The target is an acyl-CoA thioesterase.

Target sequence: MVYTTKKPLRFGDCDPSGIAYFPSYLNILVGVLEDFFASLGFPWKAMTDERRIGVPTVRLDLTFRRPGFQGDELDFALAVHGIGRSSLDMEHTVSARGIELWTAKHRIVATSLDSHASLPWPDDIRTALTSHLETPHAHHPAT

Starting minibinder sequence: MKKYRLRSDEGYVMDVIVREDSLSFDPYKEGDPDVPPSQGMFLLFVDEFFNHRDEVEEIPVNDR

Predicted structure:
């Protein structure tokens, strides 16, 4: 199941020409990731304050196709492609006006806020993340 | 293609690879690559990269 949400691209998110300012995209993206976890029942405030778990980014690879403009309604799609012991591999697709603007391959890891070491996903969080694991589209395996 | 490195006082690092239509961000802690910076520090690194590009160290591209 793909997680989807809509975010407006506002005046403050754009350069003087009305084109999206790139750091604004990443601020919005991190918020979308937070919203995804909250939609599963795991708001980040509870994860950090009560469970002492962070989910920092360890890799982000973006590919740009088209600019975003002030006033665009950004359609974010988050697809879970893999879940490891402590890692989550996602792909983000961001569209506006029916046009793909950019994509990102994104890896996060569950990390102890006390020791700073990676942690295995707790079973409840792993189960929720696994429920969003995408089945490969070209799945007719040679199996 | 060009590679850049950002550093914090706490020993966190982010490598940035810039291509014509893509960016790659690789945040870690120097000497302990299994310890990434927080999401907040990651966003601060991104902001520094774009607002202070002239001050960011360019480094040789590895074997990519």
């Amino acid at each position: 199941m793909v997680y989807t949400t809509k975010k407006p691209l506002r005046f403050g998110d754009c350069d003087p020409s009305g084109i999206a300012y790139f750091p604004s995209y990443l601020n919005i993206l991190v918020g979308v990731l937070e919203d995804f976890f909250a939609s599963l029942g795991f708001p980040w405030k509870a994860m950090t304050d009560e469970r002492r778990i962070g989910v920092p980014t360890v890799r982000l690879d973006l590919t740009f196709r088209r600019p975003g403009f002030q006033g665009d309604e950004l359609d974010f799609a988050l697809a879970v492609h893999g879940i490891g012991r402590s890692s989550l591999d996602m792909e983000h697709t961001v569209s506006a006006r029916g046009i793909e603007l950019w994509t990102a391959k994104h890896r996060i890891v569950a990390t102890s806020l006390d020791s700073h070491a990676s942690l295995p996903w707790p079973d409840d969080i792993r189960t929720a993340l696994t429920s969003h694991l995408e089945t490969p589209h070209a799945h007719h395996p040679a199996t | 293609m060009k590679k850049y490195r950002l550093r914090s006082d706490e020993g966190y690092v982010m490598d940035v690879i810039v291509r014509e239509d893509s960016l790659s961000f690789d945040p870690y802690k120097e000497g302990d690559p299994d310890v990434p910076p927080s999401q907040g520090m990651f966003l601060l690194f991104v902001d520094e990269f774009f607002n202070h590009r002239d001050e960011v160290e360019e480094i040789p591209v590895n074997d990519r």

All structures and changes in binding described here are computational predictions, not laboratory measurements.

## Mutant 1

S22V/P37R/F42N/F50L alters binder S22 and P37, which only graze the target, along with F42, packed against target L26, T57 and L60, and F50, against target F22 and P23. The mutant scores far below the starting design and has no reliable pose. Losing two aromatic rings may be responsible, but no mutation is isolated.

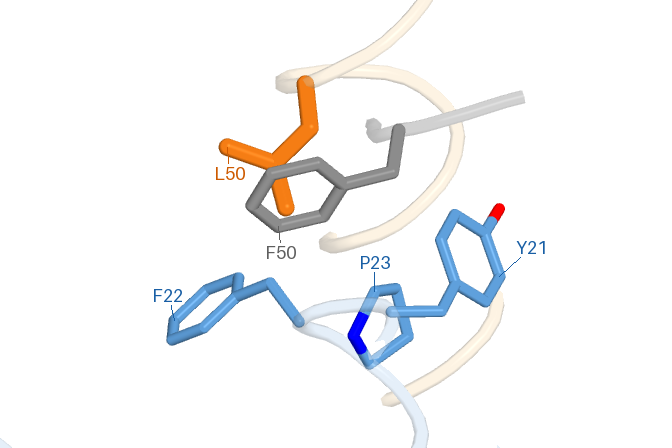
F50L near target Y21, F22 and P23, with the old side chain gray, the new one orange and target residues blue. The close-ups each come from a single predicted structure, whose polar contacts are dashed; the text follows the consensus of the predictions, so the two can differ.

## Mutant 2

N51Y replaces a binder helix residue that hydrogen bonds to target Y21. The predicted effect is strongly negative. The binder can no longer be placed with confidence, perhaps because a large ring does not fit where the small amide did.

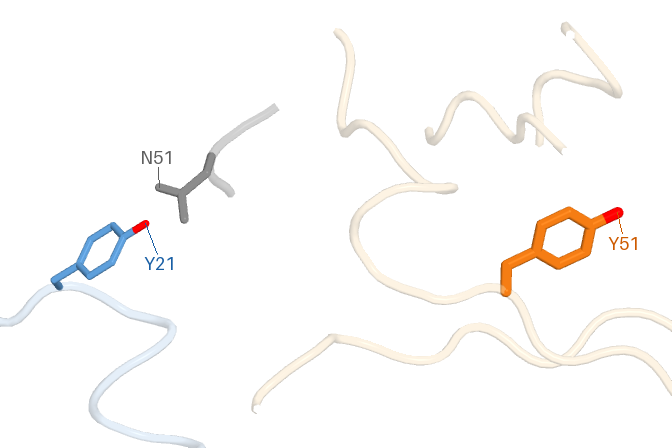
N51Y beside target Y21, with the mutant overlaid on the earlier pose.

## Mutant 3

P37Y changes a binder loop proline that brushes target P56. It scores far below the starting design. Tyrosine makes equally slight contact, while binder P36 gains target T111 and binder Q39 gains target V30. These contacts do not explain the drop; proline's rigidity may help shape the loop.

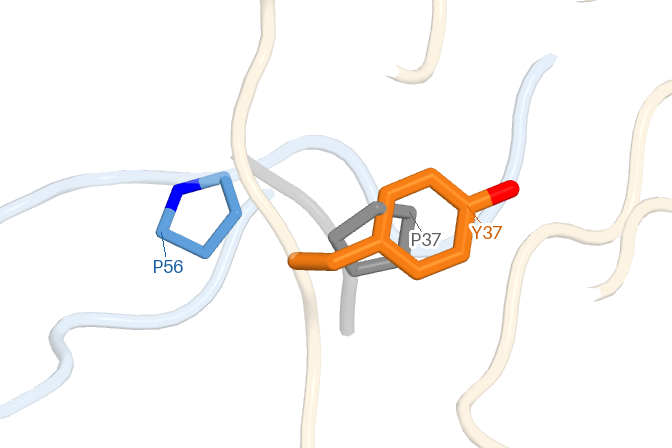
P37Y near target P56.

## Mutant 4

V35I lengthens a binder loop residue resting on target H116. The predicted effect is neutral. Isoleucine keeps that contact, and its extra carbon apparently adds little.

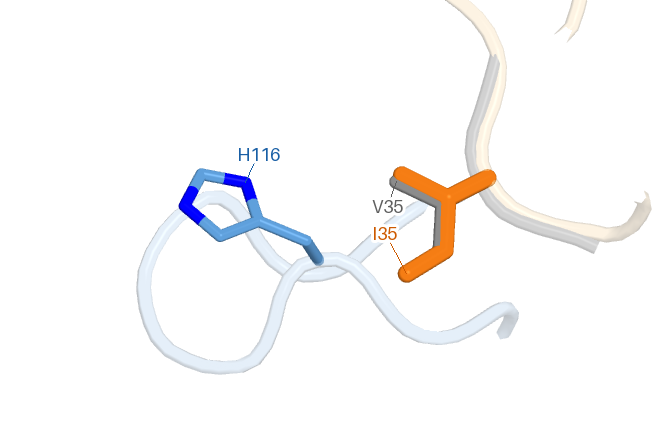
V35I beside target H116.

## Mutant 5

S22K alters a binder strand residue in marginal contact with target L62, T63 and F64. It scores about level with the starting design, which remains the current lead. Lysine hydrogen bonds to target T63, but such a bond may offer little over one to water.

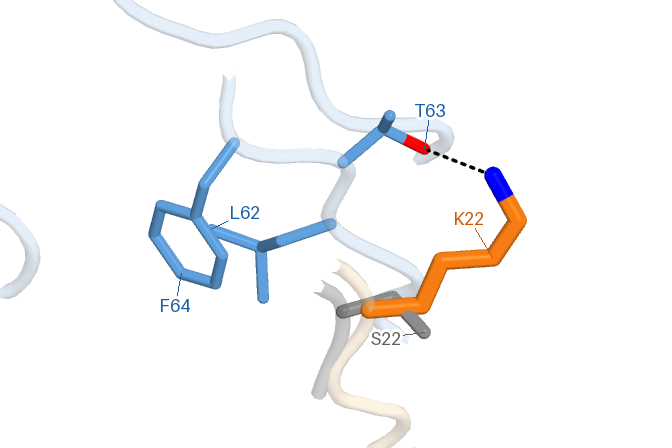
S22K near target L62, T63 and F64.

## Mutant 6

D21V changes a binder loop residue whose backbone hydrogen bonds to that of target F64. The mutant scores far below the current lead, and its placement is uncertain. Valine could make the same bond in principle, but its branched side chain may disfavor the loop shape that aspartate allows.

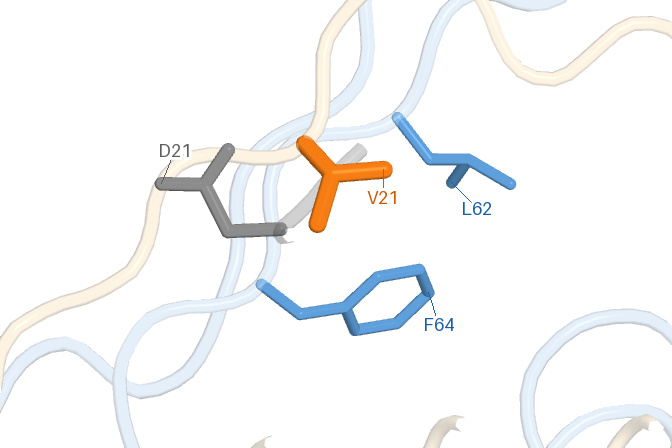
D21V near target L62 and F64.

## Mutant 7

P27V replaces a binder strand proline packed against target V58. The predicted effect is positive, and this mutant becomes the current lead. V27 forms a backbone hydrogen bond with target V58. Valine has the backbone NH that proline lacks, which probably lets the pairing of binder and target strands extend. Binder P36 also shifts from target P56 and V58 to T111, A117 and S118, and binder V35 loosens from target H116.

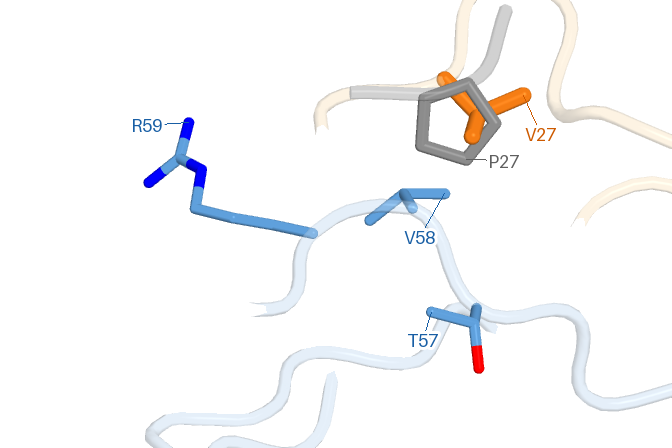
P27V alongside target T57, V58 and R59.

## Mutant 8

In D21N/F25L/V27N/Q39T, binder D21, F25 and V27 start with backbone bonds to target F64, L60 and V58, respectively. F25 also packs on target F22, L26, L60 and L62, and Q39 bonds to the target V55 backbone. The mutant scores about the same as the current lead and is not kept. The strand's pairing survives. L25 packs only on target L60, N27 adds packing on target V58, and T39 trades its bond for contact with target L113. Gains and losses may cancel.

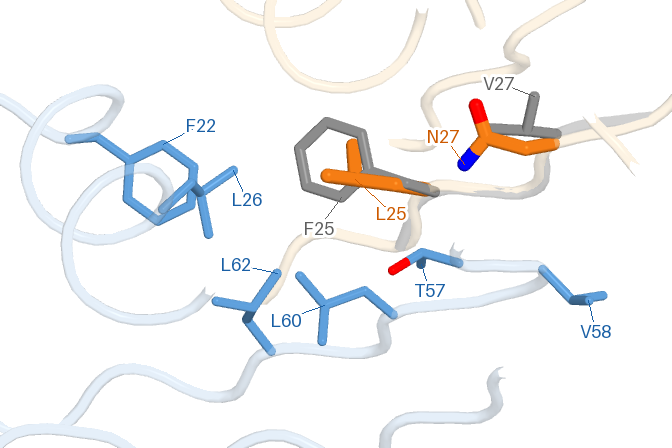
F25L and V27N among target F22, L26, T57, V58, L60 and L62.

## Mutant 9

F50H changes the binder helix ring lying on target F22 and P23. It scores above the current lead and replaces it. Histidine keeps both contacts and adds target Y21, although binder N51 loses its bond to that tyrosine. A smaller, more polar ring may better suit this end of the hydrophobic patch.

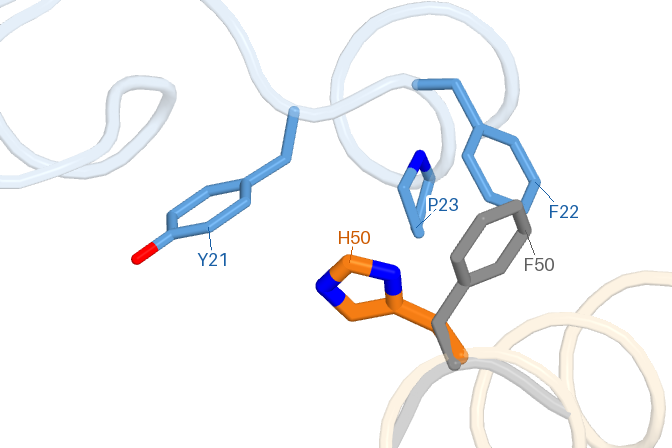
F50H beside target Y21, F22 and P23.

## Mutant 10

S22Q/V35W/P36W/P37F alters binder S22 and V35, both in faint contact, P36, packed on target V109, T111, A117 and S118, and P37, on target P56 and V58. The predicted effect is strongly negative. Q22 packs on target T63 and the W36 backbone bonds to target H116, but both prolines' packing is largely lost. Three consecutive large rings may distort the loop.

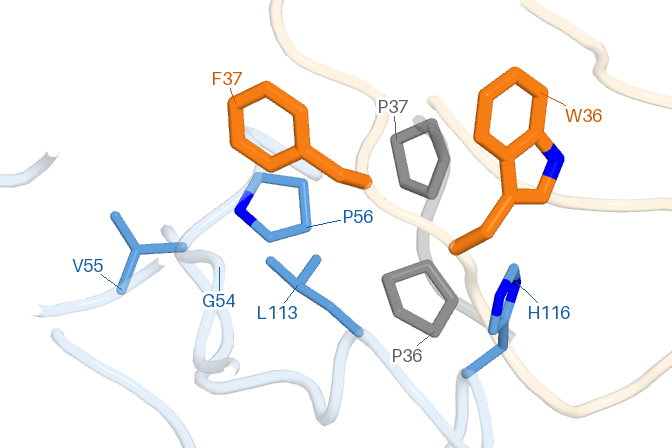
P36W and P37F near target P56, L113 and H116, with the old binder overlaid on the new pose.

## Mutant 11

L23V/P37F/Q39S/F42H changes binder L23, which contacts target F22, L62 and F64, together with P37 (on target P56 and V58), Q39 (bonded to target V55) and F42 (on target L26, T57 and L60). It scores far below the current lead. V23 preserves its contacts, but F37 and S39 only skim target P56, and H42 has no stable partner. These combined losses probably account for the result.

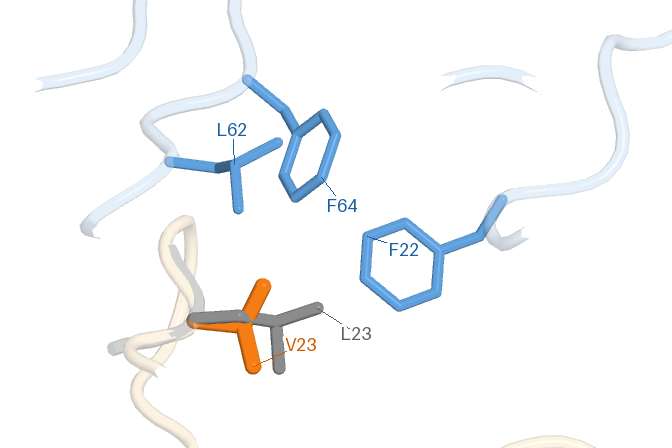
L23V against target F22, L62 and F64.

## Mutant 12

S24P replaces a binder strand residue that hydrogen bonds to target D61. The predicted effect is large and negative, and no dependable pose emerges. Proline removes both the hydroxyl and the backbone NH, and probably distorts the middle of the pairing strand.

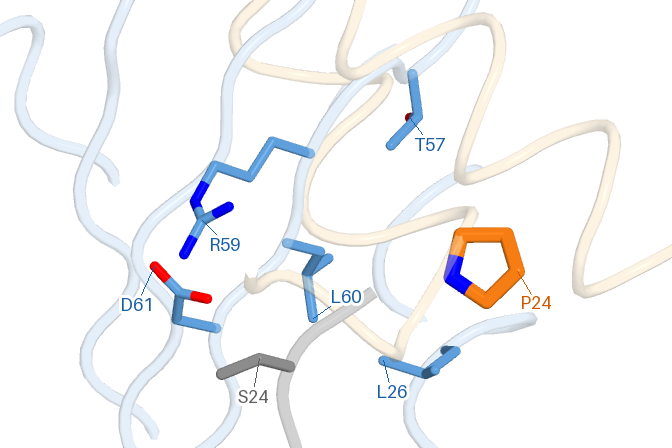
S24P near target R59, L60 and D61, with the mutant overlaid on the earlier pose.

## Mutant 13

S22T adds a methyl group where the binder lightly touches target L62, T63 and F64. The mutant scores on a par with the current lead and is set aside. Contact stays marginal, suggesting, as with S22K, that this side chain contributes little.

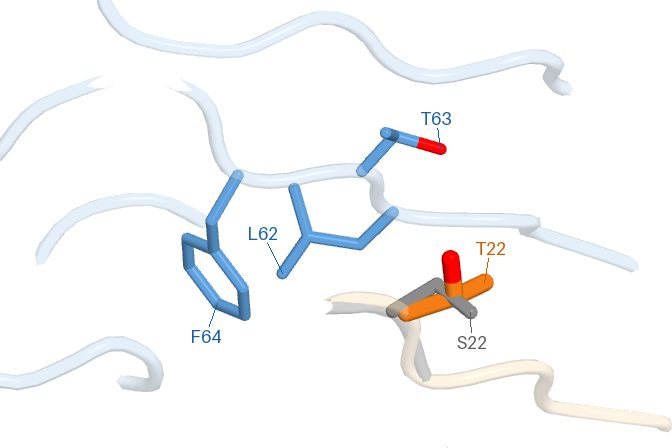
S22T near target L62, T63 and F64.

## Mutant 14

P37I replaces the binder proline now packed on target P56 and V58. It scores below the current lead. Isoleucine only grazes target P56, and binder P36 loses target A117. As with P37Y, the loop may depend on proline's shape more than on hydrophobic bulk.

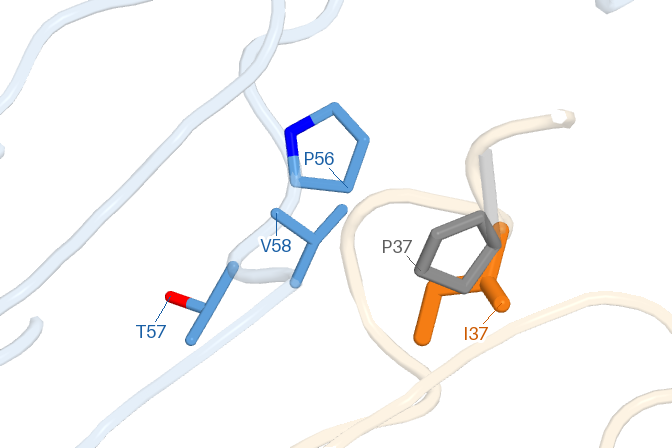
P37I near target P56, T57 and V58.

## Mutant 15

F42W enlarges the binder ring seated against target L26, T57 and L60. The predicted effect is negative. Tryptophan keeps these contacts and reaches target V30, but binder L43 loses target N27. The larger ring may nudge the helix out of its preferred position.

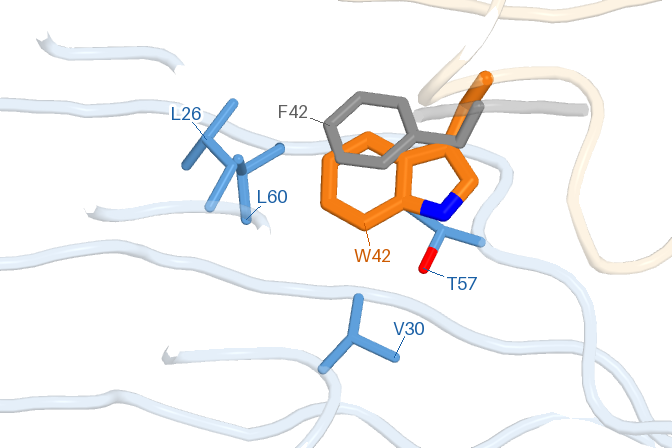
F42W among target L26, V30, T57 and L60.

## Mutant 16

S22D/F25M/P37A/F42L changes the marginal binder S22 and three packing residues: F25 (on target F22, L26 and L60), P37 (on target P56 and V58) and F42 (on target L26, T57 and L60). The mutant scores far below the current lead. D22 bonds to target T63, M25 exchanges target F22 for L62, A37 makes little contact, and L42 retains only target T57. Thinner packing is a likely cause.

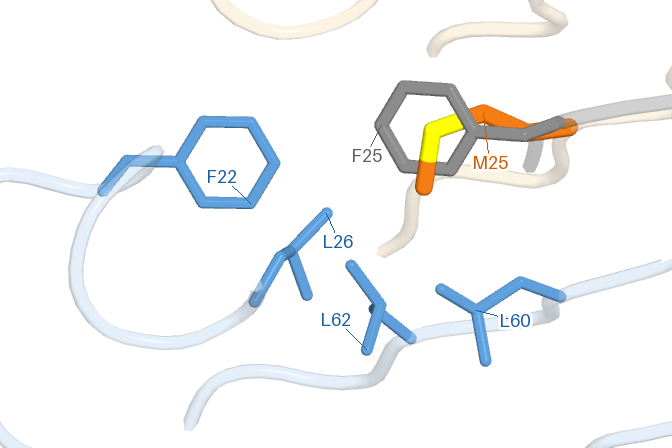
F25M among target F22, L26, L60 and L62.

## Mutant 17

V27N/P36Y/D47K/N51D alters binder V27, paired with target V58, and P36, on target V109, T111, A117 and S118, plus D47 and N51, which lack stable contacts. The predicted effect is positive, making this the current lead.

N27 keeps the pairing, packs on target V58 and bonds to the target T57 backbone. Y36 covers target P56, V58 and V109, while binder P37 leaves target P56 and binder D34 gains backbone bonds with target S118. K47 and D51 both hydrogen bond to target Y21. Added anchoring at both ends of the interface may explain the gain, though no single mutation can be credited.

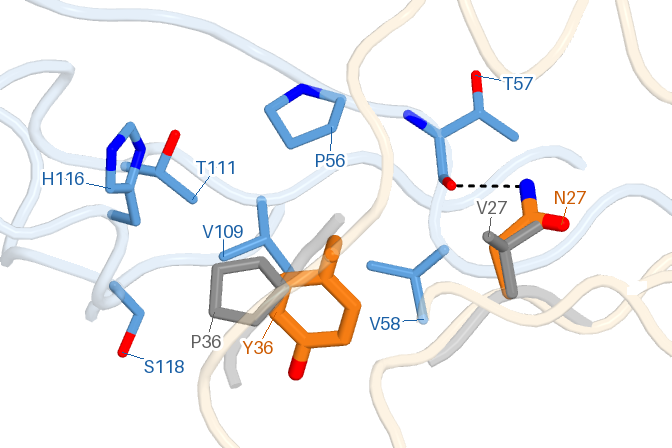
P36Y and V27N near target P56, T57, V58, V109 and S118.

## Mutant 18

D34N removes the charge from a binder loop residue that packs on target A117 and S118 and hydrogen bonds to the latter. The predicted effect is negligible, and the mutation is not kept. N34 retains only the backbone pairing with target S118, suggesting that the other contacts are dispensable.

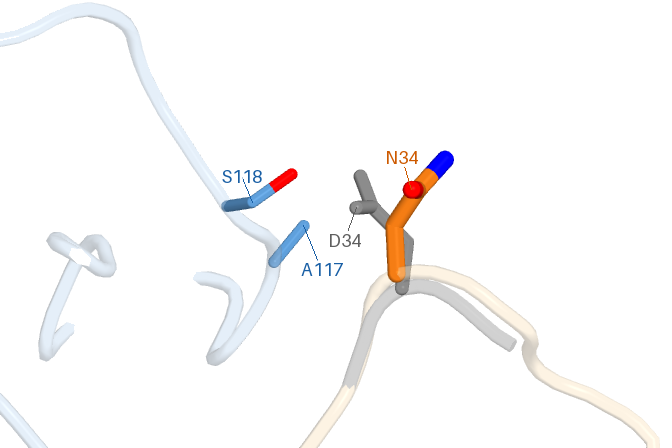
D34N beside target A117 and S118.

## Mutant 19

Y36K/S38A/Q39K/H50Q changes binder Y36 (on target P56, V58 and V109), S38 (grazing target P56), Q39 (packed on target V30, W44 and P56 and bonded to target V55 and T57) and H50 (on target Y21, F22 and P23). It scores far below the current lead. K36, A38 and K39 find no stable partners, and Q50 loses target Y21. Two lysines are probably a poor match for this largely nonpolar surface.

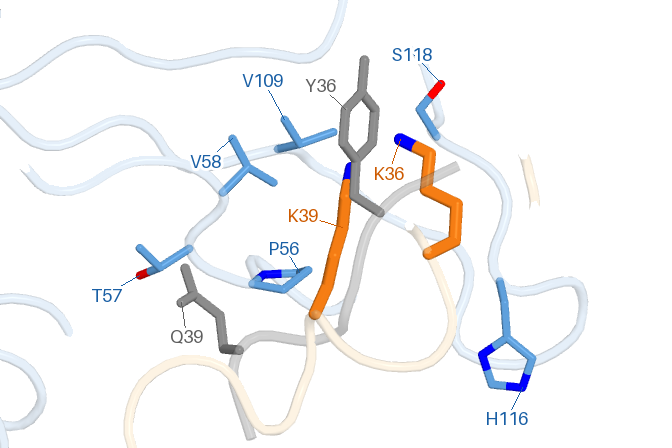
Q39K and Y36K near target P56, T57, V58 and V109, with the old binder overlaid on the new pose.

## What the predictions favor

Mutant 17 is the best design overall. It carries P27N/P36Y/D47K/F50H/N51D relative to the start, scores far above it, and has a confidently predicted interface.

Final sequence: MKKYRLRSDEGYVMDVIVREDSLSFDNYKEGDPDVYPSQGMFLLFVKEFHDHRDEVEEIPVNDR

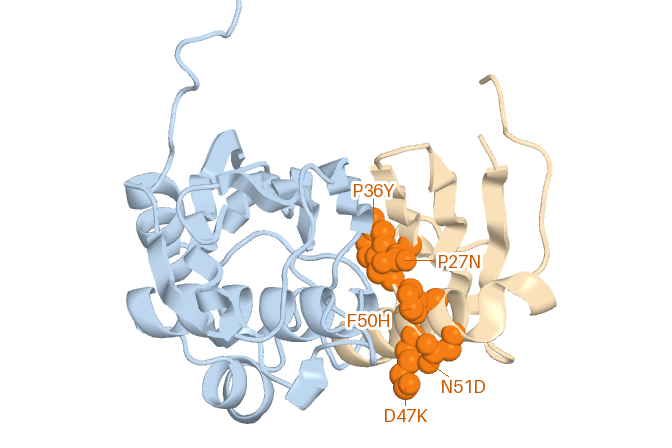
The final complex, with the target pale blue, the binder pale orange and side chains that differ from the start as orange spheres.

The predictions favor a binder strand paired along target V58 to F64 through the backbones of binder positions 21, 23, 25 and 27. Position 27 does better with a backbone NH, while binder S24 and D26 offer polar partners to target D61 and R59. Position 22 tolerates lysine or threonine.

Hydrophobic binder residues L23, F25, F42, L43 and V46 cover the patch around target F22, L26, V30 and L60, with phenylalanine preferred to tryptophan at 42. Near target Y21, histidine is favored at binder position 50, and the best design has hydrogen-bonding side chains at 47 and 51. At the other end, it pairs the binder D34 backbone with target S118, lays Y36 over target P56, V58 and V109, and bonds Q39 to target V55 and T57.

In the binder, the predictions argue against proline at 24, valine at 21, tyrosine at 51 and replacing P37. Less certainly, because those mutations came in groups, they also disfavor shrinking F42 and placing lysines at 36 and 39.